The target was cytidine deaminase from Halorussus.

Target sequence: MDELIDAAREVQDDAHVPYSDYPVGAALRTADGSVYVGCNIENANYSNSLHAEEVAIAEAVKEGHREFDALAVSSARRDGVTPCGMCRQTLAEFCDDDLPVVCDEGDDTTTYTLGQLLPDTITEEMLE

Starting antibody Fv, numbered sequentially along each chain: VH: DVQLQESGPSLVKPSQTLSLTCSVTGDSIERSVWSWIRKFPGNRLEYMGYVFYRDLTFYNPSLKSRISITRDTSKNQYYLDLNSVTTEDTATYYCANLGKGYWGQGTLVTVSA VL: DIVLTQSPATLSVTPGNSVSLSCRASQSDFIRIHWYQQKSHESPRLLIKANSKLQSGIPSRFSGSGSGTDFTLSINSVETEDFGMYFCQQDFSSPPTFGGGTKLEIK

Predicted structure:
Amino acid sequence: MDELIDAAREVQDDAHVPYSDYPVGAALRTADGSVYVGCNIENANYSNSLHAEEVAIAEAVKEGHREFDALAVSSARRDGVTPCGMCRQTLAEFCDDDLPVVCDEGDDTTTYTLGQLLPDTITEEMLE
Amino acid sequence: DVQLQESGPSLVKPSQTLSLTCSVTGDSIERSVWSWIRKFPGNRLEYMGYVFYRDLTFYNPSLKSRISITRDTSKNQYYLDLNSVTTEDTATYYCANLGKGYWGQGTLVTVSA
Amino acid sequence: DIVLTQSPATLSVTPGNSVSLSCRASQSDFIRIHWYQQKSHESPRLLIKANSKLQSGIPSRFSGSGSGTDFTLSINSVETEDFGMYFCQQDFSSPPTFGGGTKLEIK
């Protein structure tokens, strides 16, 4: 897991975030031990339309992977990060509730399961 | 079929540098964690360190400034350098990818005068 | 470092009987245990990944279970080819660590 945090920290430097100035990196490990990384990409409407986690899983899925065993998410900002509600739904399409998700919260990291993060998204209640 | 193969000297004198190469065939070393692990007489396994994405490294604190792990993605190889060896560094050295479950066959390195 | 304590150190079994091998972690929360078999003068062979995921080509008589700090490798109806060393391993926290091993031997 610590290696995934390191990769997530490294890749966030590639983020395109001219509107929020909030770069995010993600590192996703497949069941066969391969690692895919992603960073967020903002567009001119200052929408966060491409999230780091989704970039990582999209590449892994494009290369044929359907099973994943760990995720790390990091931001250069000192605030801790968690996948957003939309990213959590995308992860839930392919990942079990017990998927460990390590969130880099500045000087420390916090580990959740995907199932723990799903109750926090309020996905159905928020999408009225 | 993925194969990992260690190569290097089987005998090293105390105070010298132990240098090993791991050659990987059947998979690219670019996307995962590539490790060195050693097994001492008496069957104790010790994780030594890894090299990873963008040459990120981790070294076991017990080895600290003595260890260096590097890779060459164009040759699909990664390397171990262990400085200032003593007889206590006598072990079987494995290259491994723990996440994928791949291990080399191991190479016995003896440190003696 | 996360210490993995395997018990028993040696387990003698008659082929055909079933056994359970224990691995206890010094810390809980999100630890995933991998199980390896190692026969004399061979490389470790991955049997079980992430507590319970049986690897391709491993006989179905092997299974893994556990959570928190207590993890188990089970072998139903032990065969003569199963004798050797078994190690548990974690790679959640750096450095990755191994248990001291359990030797499975013929009774």
């Amino acid at each position: 897991m610590d290696e995934l945090i390191d990769a997530a920290r490294e890749v966030q430097d590639d983020a395109h975030v001219p509107y929020s100035d909030y770069p995010v990196g993600a590192a996703l490990r497949t069941a066969d031990g391969s690692v895919y990384v992603g960073c967020n990409i903002e567009n001119a409407n200052y929408s966060n339309s491409l999230h780091a986690e989704e970039v990582a899983i999209a590449e892994a899925v494009k290369e044929g992977h359907r099973e994943f065993d760990a995720l790390a998410v990091s931001s250069a900002r000192r605030d801790g990060v968690t996948p957003c509600g939309m990213c959590r739904q995308t992860l839930a399409e392919f990942c079990d509730d017990d998927l460990p998700v390590v969130c880099d919260e500045g000087d420390d990291t916090t580990t959740y399961t995907l199932g723990q993060l799903l109750p926090d998204t309020i996905t159905e209640e928020m999408l009225e | 079929d993925v194969q990992l193969q260690e190569s290097g000297p089987s005998l090293v004198k105390p105070s010298q540098t132990l240098s090993l190469t791991c050659s990987v065939t059947g998979d690219s070393i670019e996307r995962s964690v590539w490790s060195w692990i050693r097994k001492f007489p008496g069957n104790r396994l010790e994780y030594m360190g890894y090299v990873f994405y963008r040459d990120l490294t981790f070294y076991n604190p017990s080895l600290k400034s003595r260890i260096s792990i590097t890779r060459d993605t164009s040759k699909n190889q990664y390397y171990l350098d262990l400085n200032s060896v003593t007889t206590e560094d006598t072990a079987t050295y494995y290259c491994a990818n723990l996440g994928k479950g791949y291990w080399g066959q191991g190479t016995l390195v003896t440190v003696s005068a | 470092d996360i210490v993995l304590t395997q018990s028993p150190a040696t387990l003698s079994v008659t082929p055909g009987n079933s056994v359970s091998l224990s691995c206890r972690a010094s810390q809980s929360d999100f630890i995933r245990i991998h199980w390896y078999q190692q026969k004399s003068h061979e490389s470790p062979r991955l049997l079980i990944k992430a507590n319970s995921k049986l690897q391709s080509g491993i006989p179905s008589r092997f299974s893994g279970s556990g959570s928190g700090t207590d993890f188990t490798l089970s072998i139903n109806s032990v065969e003569t080819e199963d004798f050797g060393m078994y190690f548990c391993q974690q790679d959640f926290s750096s450095p990755p660590t191994f248990g001291g091993g359990t030797k499975l031997e013929i009774k």

All structures and binding changes described here were predicted by computation, and none was measured.

The first candidate was VH Y53W + VL F92L. In CDR-H2, Y53 rested on target A7, E10 and V37, while F92 in CDR-L3 touched target M1 and T111 and made a backbone hydrogen bond with M1. Predicted affinity was about the same, so the starting design remained the parent. W53 added target V11, but L92 kept only the packing on M1, so a gain and a loss may have cancelled.

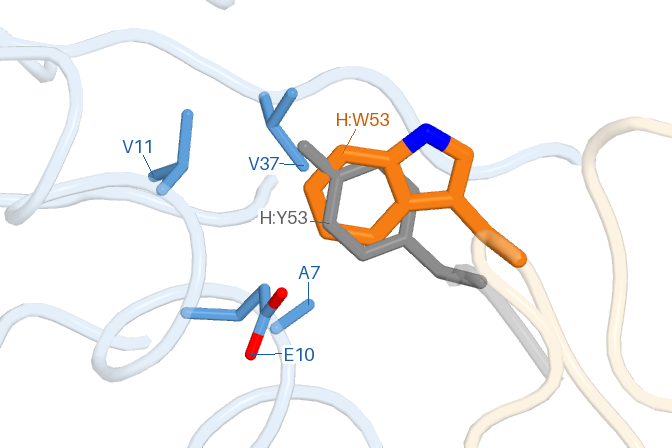
VH Y53W beside target A7, E10, V11 and V37, with the old side chain gray, the new one orange and the target blue. Here and below, any dashes link polar atoms that lie close in one sampled model; some don't hold up in repeat predictions, and the text doesn't count them.

Next came VH F52Y + VH K100F. F52 in CDR-H2 lay against target E3, A7 and V35, and K100 in CDR-H3 touched target G33 and hydrogen-bonded to S34. The pair was predicted to reduce affinity sharply and was dropped. No reliable binding pose emerged, so neither substitution could be singled out.

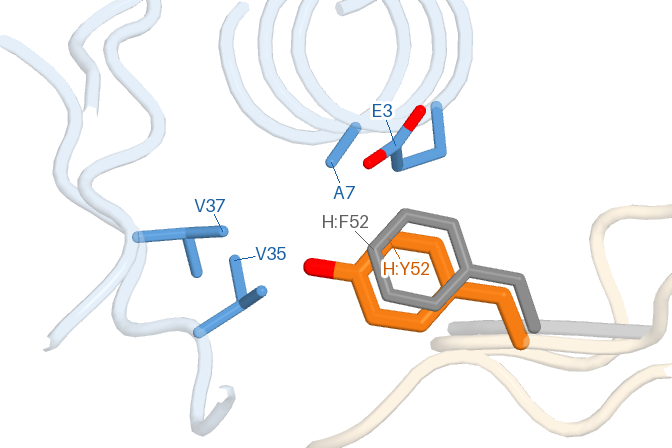
VH F52Y with target E3, A7, V35 and V37.

VH S32Y + VL D91M changed a CDR-H1 serine that grazed target G33 and S34, and a CDR-L3 aspartate whose backbone bonded to target M1. Relative to the parent, the modelled interaction was far weaker. The complex could not be placed with confidence; crowding by the tyrosine was one possible cause.

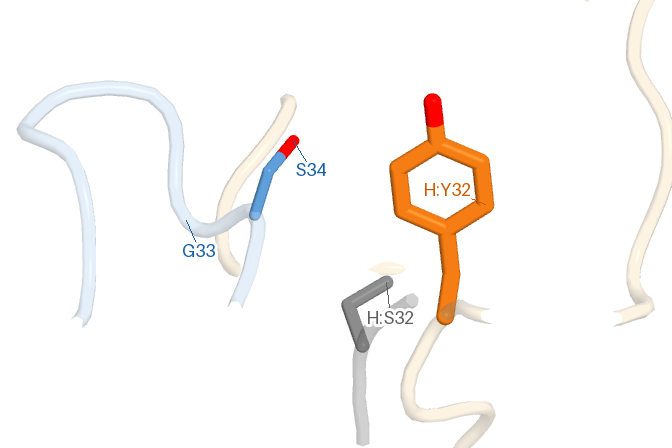
VH S32Y laid onto the parent's pose, near target G33 and S34.

VL S94N altered a CDR-L3 residue that packed against target D2 and hydrogen-bonded to it through both backbone and side chain. This candidate was predicted to bind better and became the parent. N94 kept the packing and backbone bond but lost the side-chain bond, so the contacts did not explain the gain.

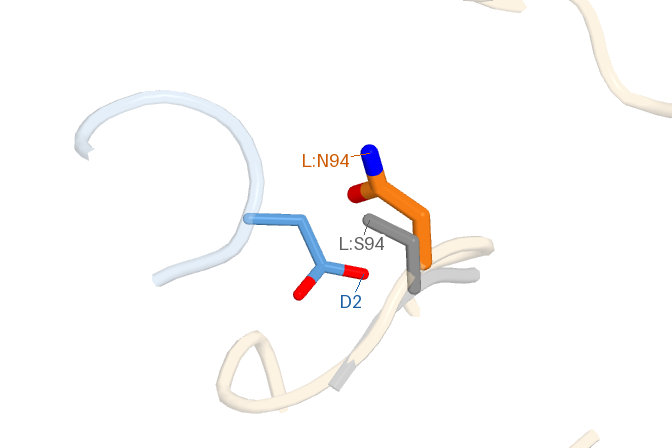
VL S94N next to target D2.

VL F30E replaced a CDR-L1 ring lying on target strand residues T111 and Y112. The outcome was a predicted loss of binding, and F30 stayed. Glutamate reached only T111, probably a poor substitute for a broad nonpolar face, especially against an acidic target.

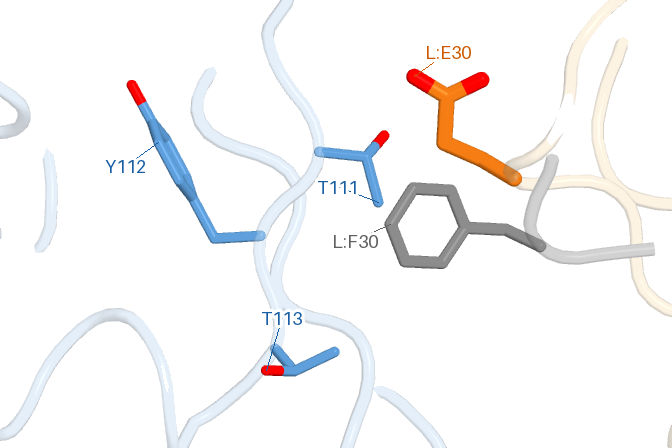
VL F30E with target T111, Y112 and T113.

VL S93A trimmed a CDR-L3 serine that only brushed target D2. Afterwards the binder was expected to bind about as strongly as before, and the parent was kept. Alanine made the same marginal contact, suggesting that the hydroxyl contributed little.

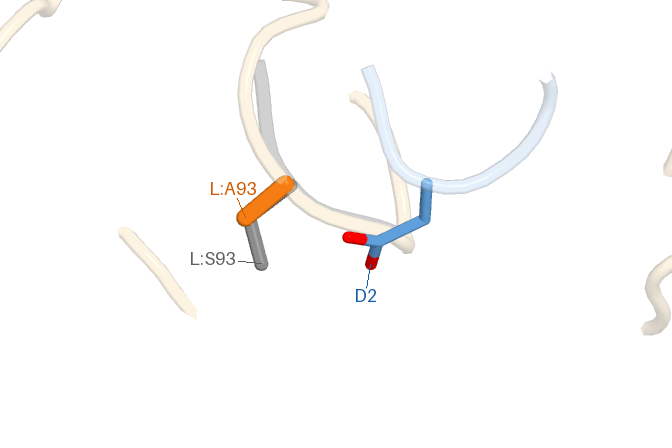
VL S93A near target D2.

VL F30G removed the side chain covering target T111 and Y112 altogether. Computed affinity worsened. Glycine made no steady contact, and although VH R31 gained a salt bridge to target E63, links from VH K100, VL R32 and VL K49 to target D32, D69 and A31, respectively, disappeared. The ring may therefore have helped seat neighbouring loops too.

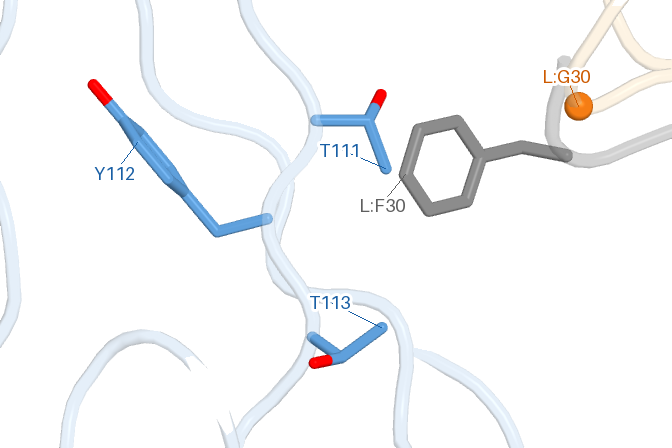
VL F30G with target T111, Y112 and T113.

VH F52S + VL N94L changed both the ring on target E3, A7 and V35 and the asparagine on target D2. The prediction classed it as strongly affinity-reducing. There was no dependable pose to inspect, but serine could have left a hydrophobic patch uncovered, and leucine was an unlikely partner for aspartate.

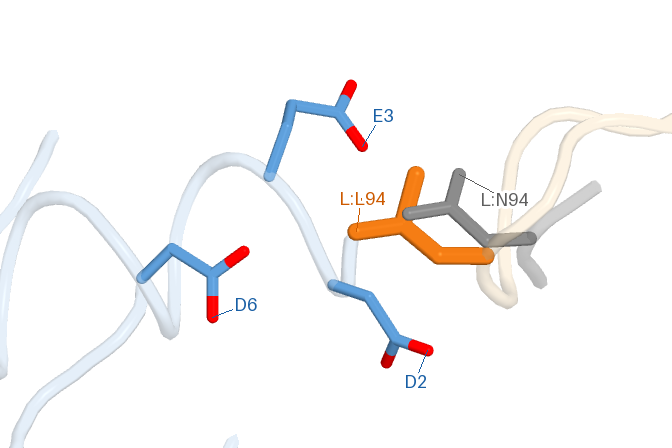
VL N94L with target D2, E3 and D6.

VH F52N + VL F30H put polar residues in place of two phenylalanines, one on target E3, A7 and V35, the other on T111 and Y112. The predicted interaction was much weaker than the parent's. The pose was again uncertain, and lost nonpolar packing at either site could have been responsible.

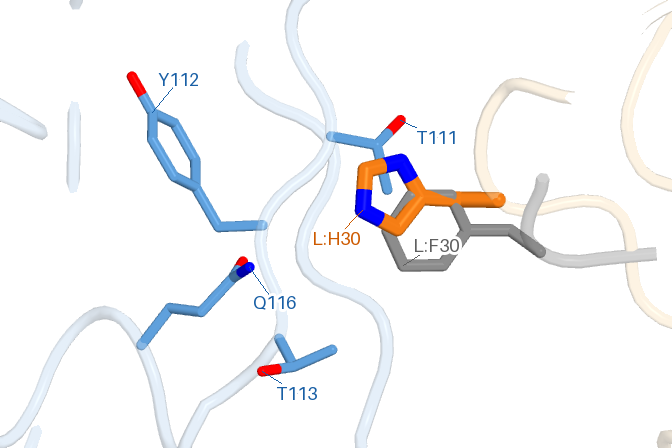
VL F30H with target T111, Y112, T113 and Q116.

VH L56F + VL F30Y enlarged a CDR-H2 leucine touching target D6 and added a hydroxyl to the ring on T111 and Y112. Against the parent, it was expected to bind far worse. With no convincing pose, it was unclear which larger side chain was at fault.

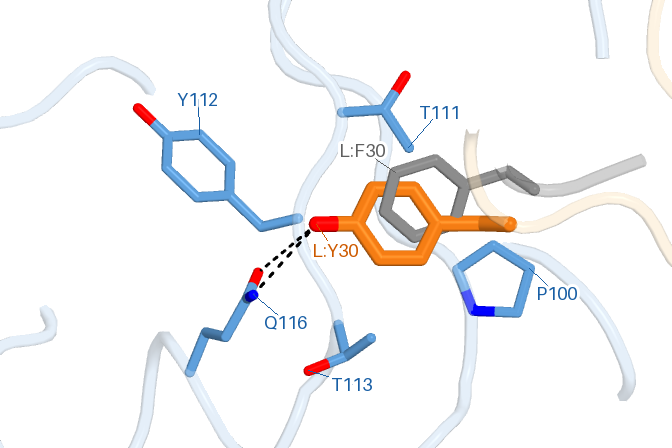
VL F30Y with target P100, T111, Y112, T113 and Q116.

VH F52Y was then tested alone, on the ring contacting target E3, A7 and V35. The result was a large predicted loss of binding. Tyrosine kept those contacts, and VL F30 and VL K53 even picked up target T113 and E67, so the contacts did not account for it. Perhaps the hydroxyl was costly to bury in a snug site. This substitution could have been enough to explain the outcome of its earlier pairing with VH K100F.

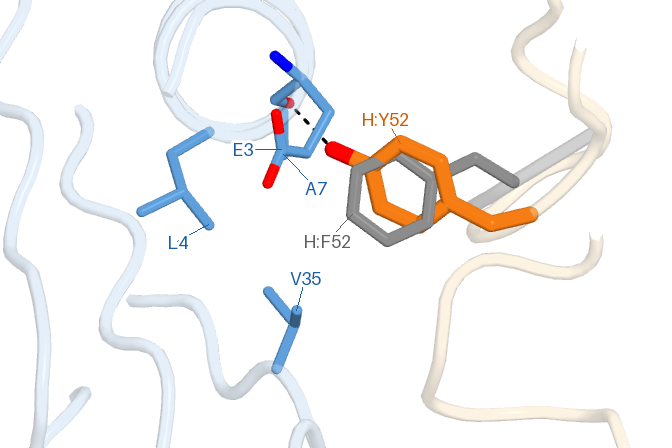
VH F52Y with target E3, L4, A7 and V35.

VL K49W changed a framework lysine that hydrogen-bonded to the backbone of target A31. The binder was then predicted to bind more weakly, and K49 stayed. Tryptophan merely packed on A31, while VL R32 moved away from the like charge of target R29 and formed a salt bridge with D69. That apparently did not make up for losing a flexible, positive hydrogen-bond donor beside an acidic loop.

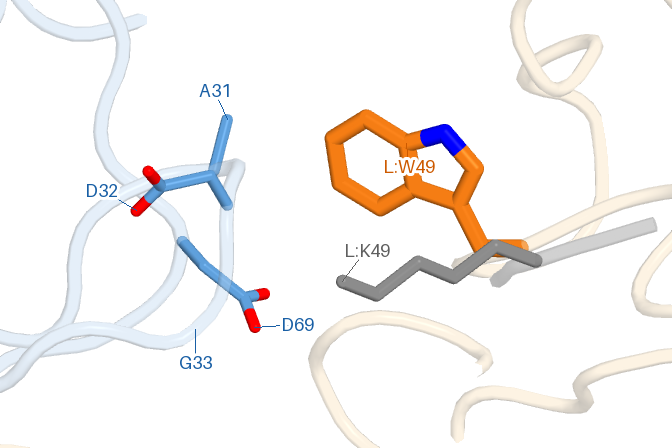
VL K49W with target A31, D32, G33 and D69.

VH R31F + VL R32K replaced two CDR1 arginines. R31 had a backbone bond with target V35, packing on Y36 and a salt bridge to E59; R32 bonded to the backbone of target D69 and sat near R29. Modelled affinity fell. F31 kept only the backbone bond, K32 had no stable contact, and VH K100 lost its bond to the target D32 backbone. Either arginine's long polar reach may have been missed.

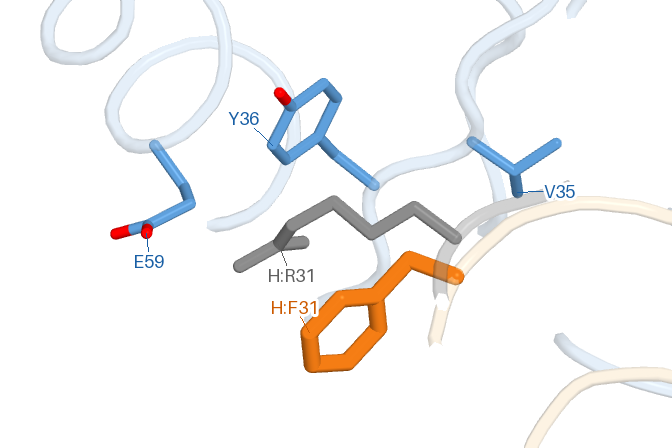
VH R31F with target V35, Y36 and E59.

VL F92W + VL P96Y paired two CDR-L3 substitutions. F92 touched only target M1 in this parent, including the backbone bond, and P96 made no lasting contact. The candidate was predicted to enhance affinity and became the parent. W92 retained M1 and extended over target P100, V102 and T111, Y96 hydrogen-bonded to target E3, and VL F30 reached T113. The larger ring plausibly covered more nonpolar surface, though neither substitution was tested alone.

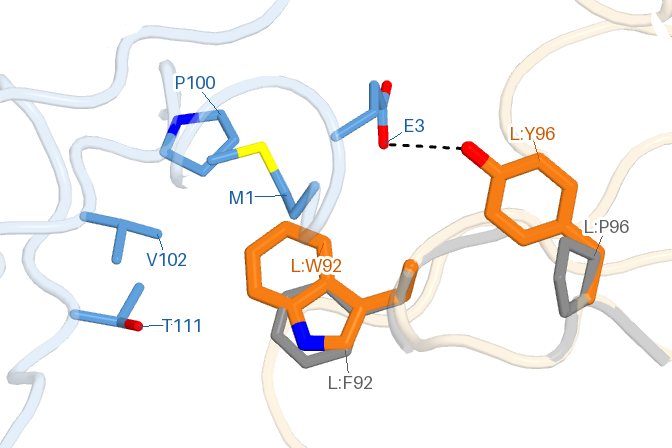
VL F92W + VL P96Y with target M1, E3, P100, V102 and T111.

VH G99H + VL Y96M changed a CDR-H3 glycine that skimmed target D32, along with the tyrosine bonded to target E3. The computed interaction grew stronger, making this the next parent. H99 packed against target R29 and hydrogen-bonded to it, whereas M96 had no steady target contact and VH K100 lost its salt bridge to D32. The histidine was the likelier contributor, but that was not isolated. The bond to E3 appeared dispensable.

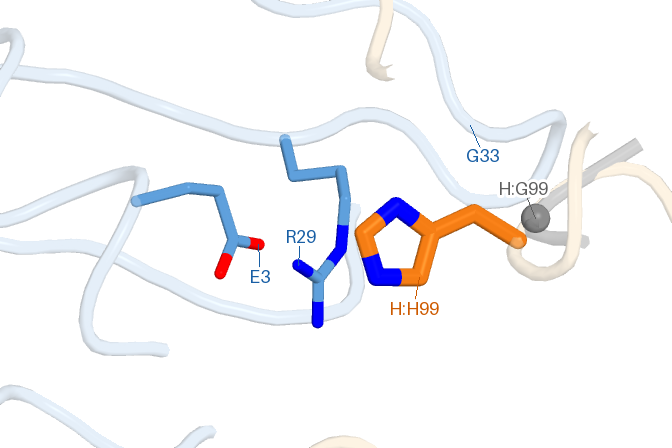
VH G99H with target E3, R29 and G33.

VH Y53D + VH L56I changed the tyrosine on target A7, E10 and V37 and the leucine on target D6. It was predicted to bind worse than the parent and was dropped. I56 spread over D6, A7 and E10, but D53 lost steady contact. Replacing a ring with a negative charge near target E10 probably outweighed the extra packing.

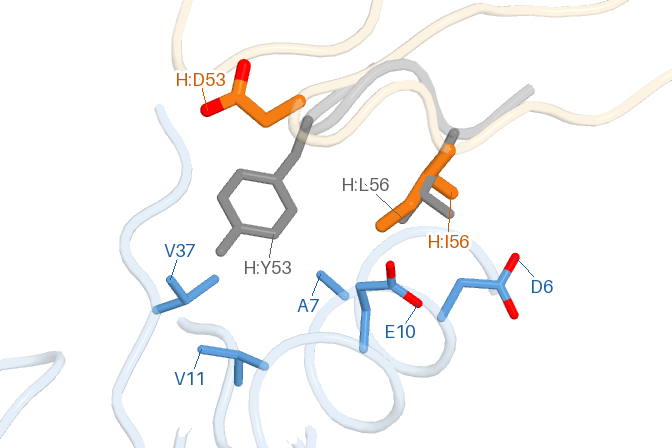
VH Y53D + VH L56I with target D6, A7, E10, V11 and V37.

The best design carried VH G99H and VL F92W + S94N + P96M. It had a confidently modelled interface and was predicted to bind far better than the start.

Final sequence: VH: DVQLQESGPSLVKPSQTLSLTCSVTGDSIERSVWSWIRKFPGNRLEYMGYVFYRDLTFYNPSLKSRISITRDTSKNQYYLDLNSVTTEDTATYYCANLHKGYWGQGTLVTVSA VL: DIVLTQSPATLSVTPGNSVSLSCRASQSDFIRIHWYQQKSHESPRLLIKANSKLQSGIPSRFSGSGSGTDFTLSINSVETEDFGMYFCQQDWSNPMTFGGGTKLEIK

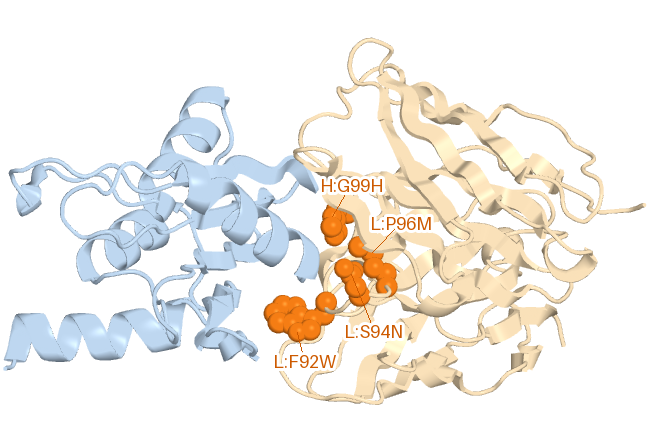
The whole final complex, with the target pale blue, the binder pale orange and side chains that differ from the start as orange spheres.

Overall, the predictions favored large hydrophobic rings on the target's helix and strands: phenylalanine at VH 52 against E3, A7 and V35, an aromatic at VH 53 against A7, E10 and V37, phenylalanine at VL 30 over T111 to T113, and tryptophan at VL 92 across M1, P100, V102 and T111. Around these, the favored design kept positive side chains, with VH R31 on target E59 and E63, VH R54 on D14 and VL K53 on E67, while VH K100, VL R32 and VL K49 hydrogen-bonded near target A31 to S34 and D69. Asparagine at VL 94 suited target D2, and histidine at VH 99 appeared to suit target R29.

The predictions argued against even an added hydroxyl at VH 52, against glycine or glutamate at VL 30, and against tryptophan at VL 49. Less certainly, since these came in pairs, they disfavored an acid at VH 53 and replacing the arginines at VH 31 and VL 32.